This site poses a mixed chemical problem. On the target, a Fe2OG dioxygenase domain-containing protein from Synechococcus phage ACG-2014b, greasy side chains (A16, L17, L21, I59, F61) lie among acids (E24, E56, D62, D81) and polar groups (N14, S20, N57, Q58). A binder has to bury the first kind while giving the others suitable partners. All of this is computed: the structures and the outcomes come from a model's view of the interface, and nothing here is measured.

Target sequence: MNFLDYARLYDIENEALCDSLVKEYSSNDWEDHRWGHNDGETHHTEDDNTEILFPENQIIFDICGKVFADYSRHFDIGLVDHTHARLSKYREGAYLRPHTDHIKDMFDGERKGIPICTVVGLLNGDFEGGEFFLCGEDMELERGHVIVFPSIFMYPHEVKRVTKGTRYSFVSWAW

The binder is a nanobody, numbered sequentially along the chain shown. Its CDR2 lies along the helix carrying S20 and E24, its CDR3 reaches Q58, F61 and D62, and D32 in CDR1 meets Y25 and E56. Each step below tests one or more swaps on the parent sequence, the best design so far.

Starting binder sequence: DVQLVESGGGLVQPGGSLRLSCAASESIASIDALAWYRQGPGEQRELVAVIMKSGVEFYADSVKGRFTISRDNAKNMVYLLMSNLRPEDTAVYYCNRGAFSPWGQGTQVTVSS

Folding the sequences together gives this model.
């Protein structure tokens, strides 16, 4: 059994929608990405130049929900809910180092539990570099692709450095 | 939750025009995206158009160039202006902020000669 057997690739099949989403958010006030890990510890000081945005866009939420529902049905697993997407902006030089979405503690507020599945979606393709790697493999994502994989420690992933242009993507978690 | 009530549907001839209205129970100014969907007989509900908070618009290929979505934040209204209507536009039209939000009753649009 291959770990990538549990990664599934989907296509939004709507390039115009992806373009509209990029147009909507590209000029927003983006925040610097920070590594939120470990209680009370400082965030990681590595400067990856990645920026994030937390819109409550129900259309993106729907895209994520449809993908999680199909994934859940395919593997016969239970998912309770998923997050609104976090958008990511990778300017030239930006990257995201290898990591897993496993968290040390569970959610214990309004959302209780731990993430089980991660969705990563790519909104544009007019950039160079910025490859999405999962478990050491280039997933060859293109504009409108959405990939779902487990949020556990066995699924390291990264975004290679963007060498030209700007990469726009989103992420959502289900639990 | 914001309640959205659709109106303005009716019977129209092919090539005709119709304007649908969607009244919100509270402010829509902060809502990132508002959309029209439709469901034809025996079909799945499909996304027709989206108007985003900044005014960015999206249209399904089947309606692009014929339909115009707009929002009036001061009046808490969303509109769908439909032009050059075709029999395949016959459907119940729904206004919603997303498929996971509660659906209203919708408004019937029938395009028939």
């Amino acid at each position: 059994m291959n770990f990538l057997d549990y990664a599934r690739l989907y296509d939004i099949e709507n390039e115009a929608l992806c373009d509209s989403l990029v147009k909507e958010y590209s000029s927003n006030d983006w925040e610097d990405h920070r590594w939120g890990h470990n209680d009370g510890e400082t965030h990681h000081t590595e400067d990856d130049n990645t920026e994030i945005l937390f819109p409550e866009n129900q259309i993106i939420f729907d895209i994520c929900g449809k993908v999680f529902a199909d994934y859940s049905r395919h593997f016969d697993i239970g998912l309770v809910d998923h997050t609104h997407a976090r958008l990511s902006k990778y300017r030239e030089g930006a990257y995201l180092r290898p990591h897993t979405d496993h968290i040390k503690d569970m959610f214990d507020g309004e959302r209780k539990g731990i993430p089980i599945c991660t969705v990563v979606g790519l909104l544009n393709g007019d950039f160079e570099g910025g490859e999405f790697f999962l478990c050491g493999e280039d997933m060859e994502l293109e504009r409108g692709h959405v990939i779902v994989f487990p949020s556990i420690f066995m699924y390291p992933h990264e975004v290679k450095r963007v060498t030209k242009g700007t990469r726009y993507s989103f992420v959502s978690w289900a639990w | 939750d914001v309640q959205l009530v659709e109106s303005g549907g009716g019977l129209v001839q092919p090539g005709g025009s119709l304007r649908l209205s969607c009244a919100a129970s509270e402010s829509i100014a902060s809502i990132d995206a508002l959309a029209w969907y439709r469901q034809g007989p025996g079909e799945q509900r499909e996304l027709v158009a989206v108007i985003m908070k900044s005014g960015v618009e999206f249209y399904a290929d089947s309606v692009k160039g014929r339909f115009t979505i707009s929002r009036d934040n001061a009046k808490n209204m969303v509109y769908l202006l439909m032009s050059n209507l075709r029999p395949e536009d016959t459907a119940v039209y729904y206004c919603n902020r997303g498929a996971f939000s509660p659906w209203g009753q919708g408004t019937q649009v029938t395009v028939s000669s």

Q: Would M52F, in CDR2, be a gain or a loss for binding to the target?

A: A gain, by prediction. M52 packs on the target's S20, L21 and E24, and F52 packs on the same three, so the contacts alone don't explain the result. Perhaps an aromatic ring simply fills this space better than a flexible thioether chain. F52 enters the parent sequence.

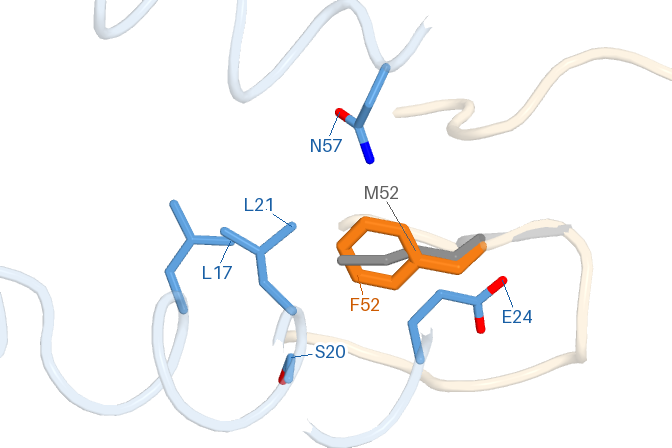
M52F in close-up, with the old side chain gray, the new one orange and target residues L17, S20, L21, E24 and N57 blue. Here and below, any dashes link polar atoms that lie close in one sampled model; the text goes by what most predictions agree on, which may be fewer bonds.

Q: Could G55R + E57Q, two swaps in CDR2, weaken the interaction with the target?

A: Yes, and the predicted loss is large. G55 only grazes E24, and R55 finds no lasting contact of its own. Q57 keeps the backbone hydrogen bond that E57 makes to S20. Over in CDR1, D32 stops packing on E56 and N57. A bulky arginine in place of glycine may disturb the fit, but the swaps come together and can't be separated. The parent sequence stays as it was.

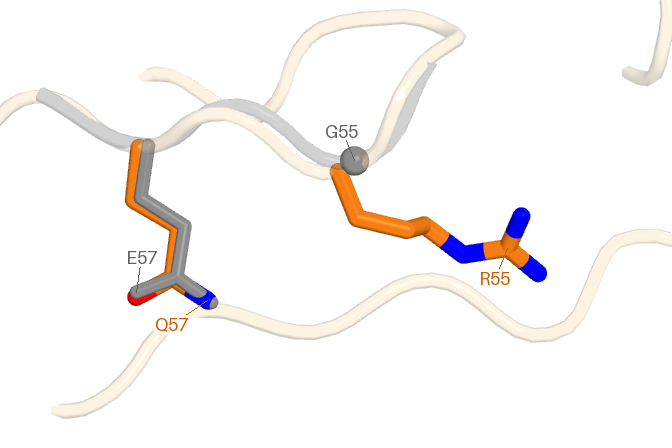
G55R and E57Q in close-up, with no target residue near enough to be drawn.

Q: Predict the outcome of A99G, in CDR3, on complex formation with the target.

A: Complex formation is predicted to be strongly disfavoured. A99 makes a backbone hydrogen bond to D62; with G99 the model no longer settles on a placement it trusts, so no new contacts can be read. Glycine is more flexible than alanine, which may leave the loop less well set. The parent sequence keeps A99.

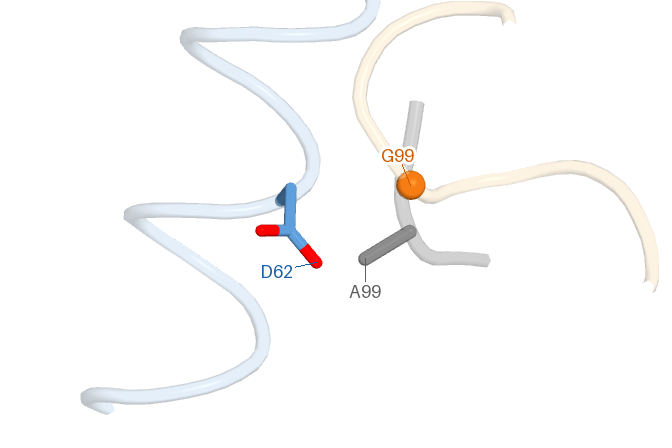
A99G in close-up, with target residue D62.

Q: Does S54I + G98K, one swap in CDR2 and one in CDR3, make this nanobody a weaker binder of the target?

A: Yes, far weaker, according to the prediction. S54 holds E24 through both its backbone and its side chain, while G98 merely brushes Q58 and D62. The double variant has no reliable modelled pose. Isoleucine's side chain can't hydrogen-bond to E24, a plausible cost, but K98 arrives at the same time, so the blame remains shared. Neither swap is kept.

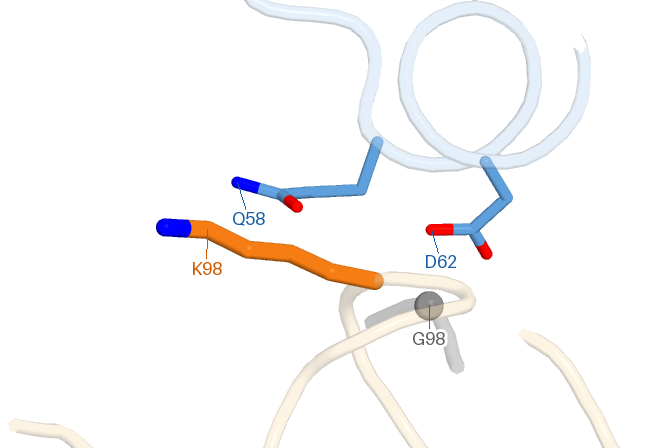
G98K laid onto the earlier design's pose, with target residues Q58 and D62.

Q: Would F58Y + F100R, in CDR2 and CDR3, be a gain or a loss for binding to the target?

A: A gain, the model predicts. Y58 still packs on N14, A16 and L17, as F58 does, and adds a hydrogen bond to N14. F100 packs on F61, D62, G65 and H82; R100 keeps only F61 but forms a salt bridge with D81. D32 loses its packing on N57. The new charge pairing probably helps, though this step can't divide the credit. Both swaps join the parent sequence.

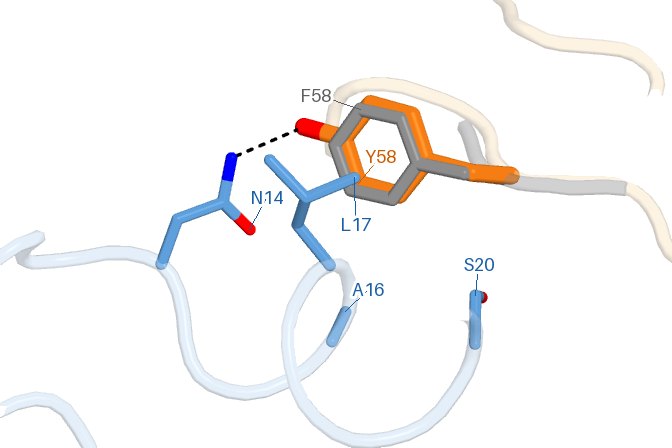
F58Y in close-up, with target residues N14, A16, L17 and S20.

Q: Could F52L weaken the interaction with the target?

A: Yes, by a wide margin in the prediction. F52 packs on S20, L21 and E24, whereas the L52 variant gives no dependable pose. Leucine is greasy too, so the likely shortfall is the size and aromatic character of the ring. F52 stays in the parent sequence.

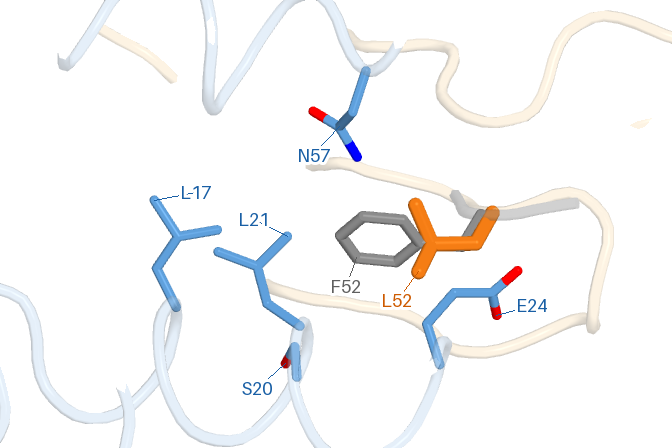
F52L laid onto the earlier design's pose, with target residues L17, S20, L21, E24 and N57.

Q: Predict the outcome of G98E, in CDR3, on complex formation with the target.

A: It is predicted to leave complex formation about the same. E98 ends up near E56, another negative charge, and R97 loses its packing on Q58. Against that, A33 now packs on N57, and L47 on L17 and I59. Repulsion between the two acids may cancel what the extra packing offers. The parent sequence keeps G98.

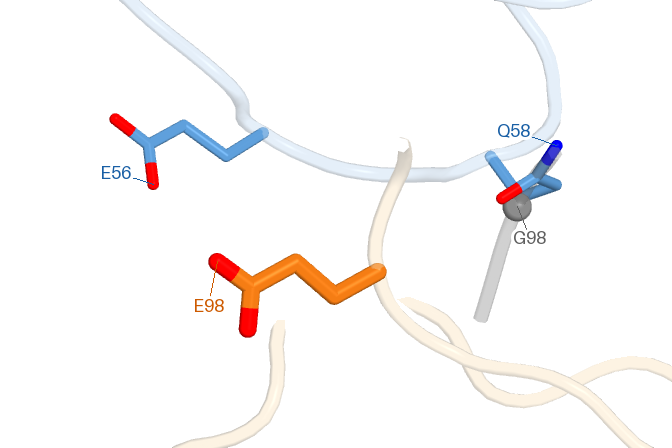
G98E with the old binder laid onto the new pose, and target residues E56 and Q58.

Q: Does R97H + G98K, side by side in CDR3, make this a weaker binder of the target?

A: No, a stronger one, by prediction. K98 packs on E56 and forms a salt bridge with it, where G98 only brushes Q58. H97 has no steady contact, although R97 packs on Q58. Elsewhere A33 gains packing on N57, Y37 on Q58 and L47 on L17. Lysine's positive charge plausibly suits E56, but H97's share is unknown. Both swaps are carried forward.

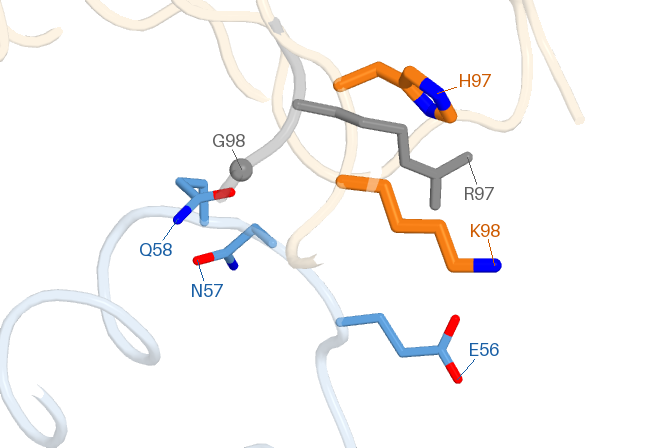
R97H and G98K with the old binder laid onto the new pose, and target residues E56, N57 and Q58.

Q: Would E57S + Y58T, neighbours in CDR2, be a gain or a loss for binding to the target?

A: A loss, in the model's estimate. S57 just grazes S20, without E57's backbone hydrogen bond. T58 packs on L17 and S20 but gives up Y58's hydrogen bond to N14 and its packing on N14 and A16. S54 also loses its backbone bond to E24, and N96 its hydrogen bond to and packing on Q58; a new backbone bond from R45 to K66 doesn't make up for this. Threonine is probably too small to replace the ring, though S57 may contribute. The parent sequence is unchanged.

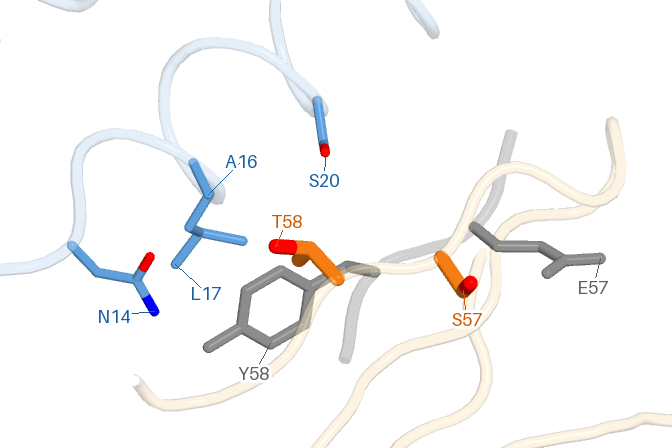
E57S and Y58T in close-up, with target residues N14, A16, L17 and S20.

Q: Could Y58N weaken the interaction with the target?

A: Yes, it is predicted to. The N58 side chain hydrogen-bonds to S20 and to the backbone of A16, and packs on L17 and S20, but it leaves N14. D32 gains packing on N57 and R45 a backbone bond to K66, while F52 loses its packing on S20, E57 its backbone bond to S20 and N96 its hydrogen bond to Q58. New polar contacts seem not to repay the loss of a large aromatic side chain. Y58 stays.

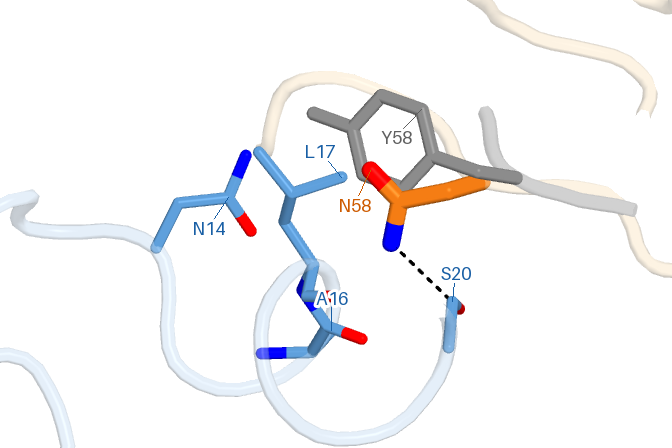
Y58N in close-up, with target residues N14, A16, L17 and S20.

Q: Predict the outcome of D32R + Y58F, in CDR1 and CDR2, on complex formation with the target.

A: Complex formation is predicted to be strongly disfavoured. D32 hydrogen-bonds to Y25 and N57 and packs on Y25; Y58 bonds to N14 and packs on N14, A16 and L17. The variant has no pose the model stands behind. D32R reverses a charge and adds bulk, which may be the trouble, but this step alone can't separate it from Y58F. The parent sequence holds.

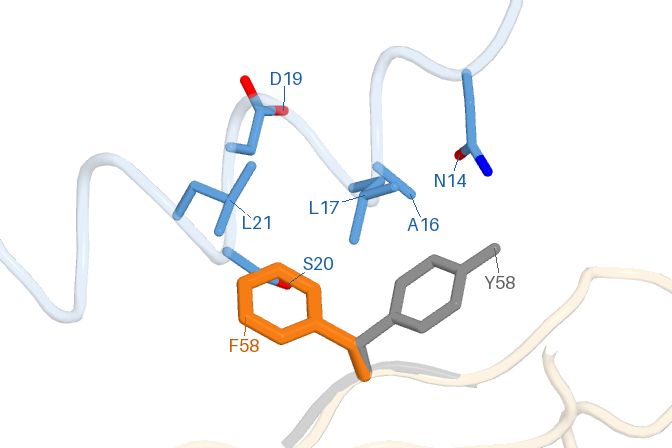
Y58F laid onto the earlier design's pose, with target residues N14, A16, L17, D19, S20 and L21.

Q: Does A99W + S101G, both in CDR3, make this a weaker binder of the target?

A: Yes, much weaker, as modelled. A99 shares a backbone-to-backbone hydrogen bond with E56 and packs on Q58 and F61; W99 packs on F61 alone. Residue 101 has no steady contact either way. N96 lets go of Q58 entirely, and K98 no longer packs on E56. Tryptophan is probably too large for this spot, though S101G can't be cleared. Neither swap is kept.

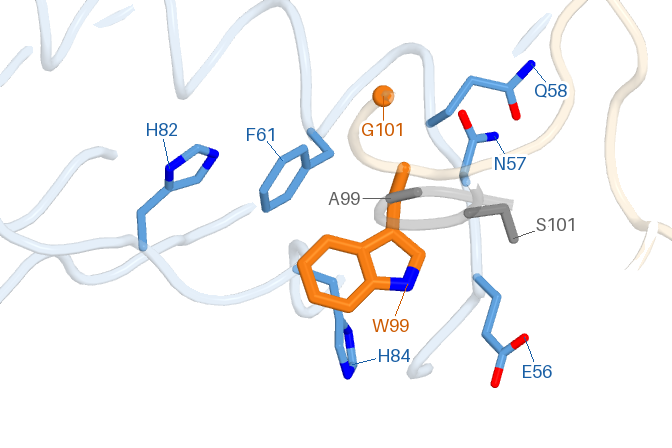
A99W and S101G in close-up, with target residues E56, N57, Q58, F61, H82 and H84.

Q: Would Y58F on its own be a gain or a loss for binding to the target?

A: Neither one; predicted binding stays about the same. F58 packs on N14, A16 and L17 just as Y58 does, without the hydrogen bond to N14, and F52 loses its packing on S20. The ring appears to matter more than the hydroxyl. It also makes D32R the likelier culprit when those two swaps are paired. The parent sequence keeps Y58.

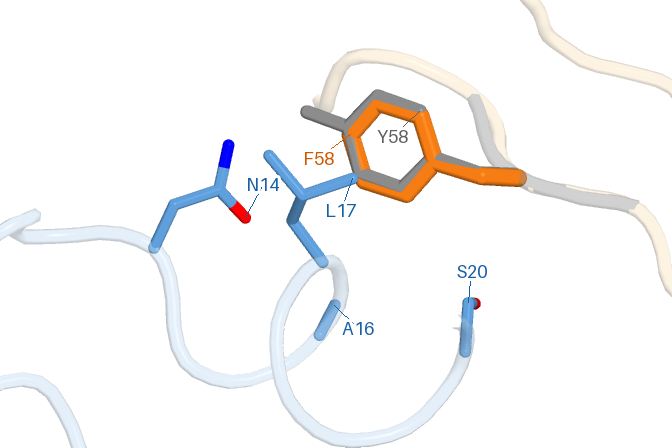
Y58F in close-up, with target residues N14, A16, L17 and S20.

Q: Could D32W + N96S, in CDR1 and CDR3, weaken the interaction with the target?

A: Yes, it likely weakens it, the model says. W32 packs on the target's L21, E24, W35, P55 and N57, but D32's hydrogen bonds to Y25 and N57 are gone. S96 only skims Q58, which N96 both bonds to and packs on. R100 gains packing on H84, while A33 loses N57 and E57 its backbone bond to S20. Wider packing apparently doesn't repay the lost polar contacts, and the two swaps can't be told apart. The parent sequence is unchanged.

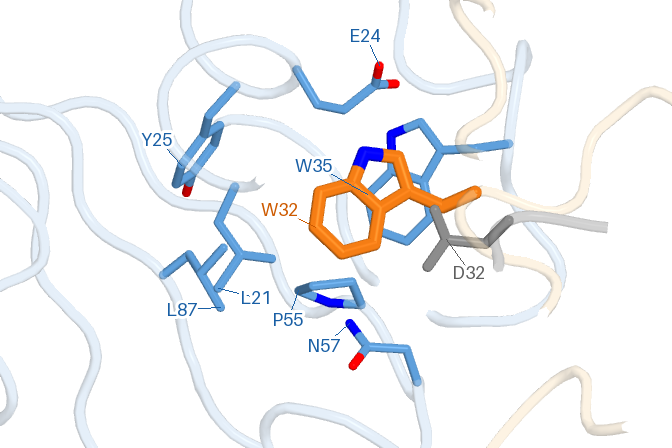
D32W in close-up, with target residues L21, E24, Y25, W35, P55, N57 and L87.

Q: Predict the outcome of F52R + Y58G, both in CDR2, on complex formation with the target.

A: Complex formation is predicted to be strongly disfavoured. F52's packing on S20, L21 and E24 and Y58's contacts with N14, A16 and L17 are both at stake, and no trustworthy pose emerges. The pair removes two aromatic rings at once, a likely reason, though the step can't weigh one against the other.

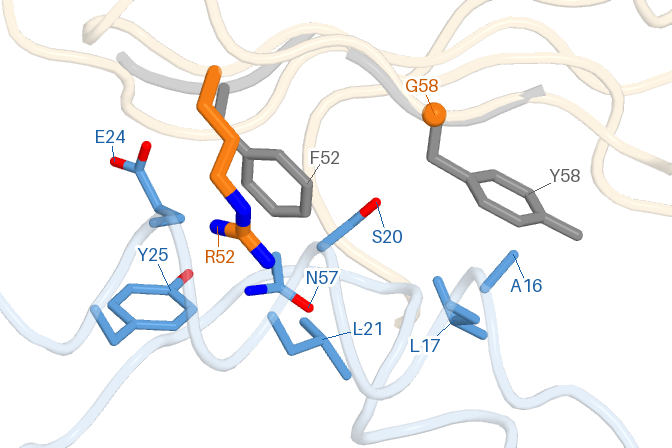
F52R and Y58G laid onto the earlier design's pose, with target residues A16, L17, S20, L21, E24, Y25 and N57.

The best design overall is therefore the parent sequence since R97H + G98K, which also carries M52F, F58Y and F100R. It is predicted to bind far better than the starting nanobody.

Final binder sequence: DVQLVESGGGLVQPGGSLRLSCAASESIASIDALAWYRQGPGEQRELVAVIFKSGVEYYADSVKGRFTISRDNAKNMVYLLMSNLRPEDTAVYYCNHKARSPWGQGTQVTVSS

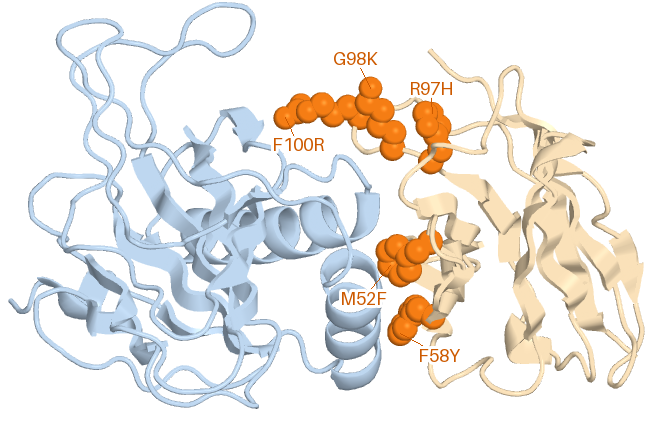
The whole final complex, with the target pale blue, the binder pale orange and the side chains that differ from the start as orange spheres.

Q: So what does this target want from a binder?

A: The predictions favor aromatic side chains at two CDR2 positions. At 52, phenylalanine against S20, L21 and E24 does better than methionine and much better than leucine. At 58, tyrosine and phenylalanine are about equal over N14, A16 and L17, while asparagine does worse, as does threonine when paired with E57S.

The target's acids favor matching partners. Lysine at 98 pairs with E56, where glutamate brings no benefit, and arginine at 100 pairs with D81; both arrive with other swaps, so their separate worth is uncertain. S54 is worth keeping for its bonds to E24, as are D32 for Y25 and N57 and N96 for Q58, though their replacements are only tried in pairs.

Position 99 favors alanine: glycine alone costs a great deal, and tryptophan, tested beside S101G, fares just as badly. The things to avoid are shrinking the CDR2 rings, placing a negative charge near E56, and trading D32's polar contacts for bulk. Arginine at 55 also looks risky, with the caveat that it is tested only alongside E57Q.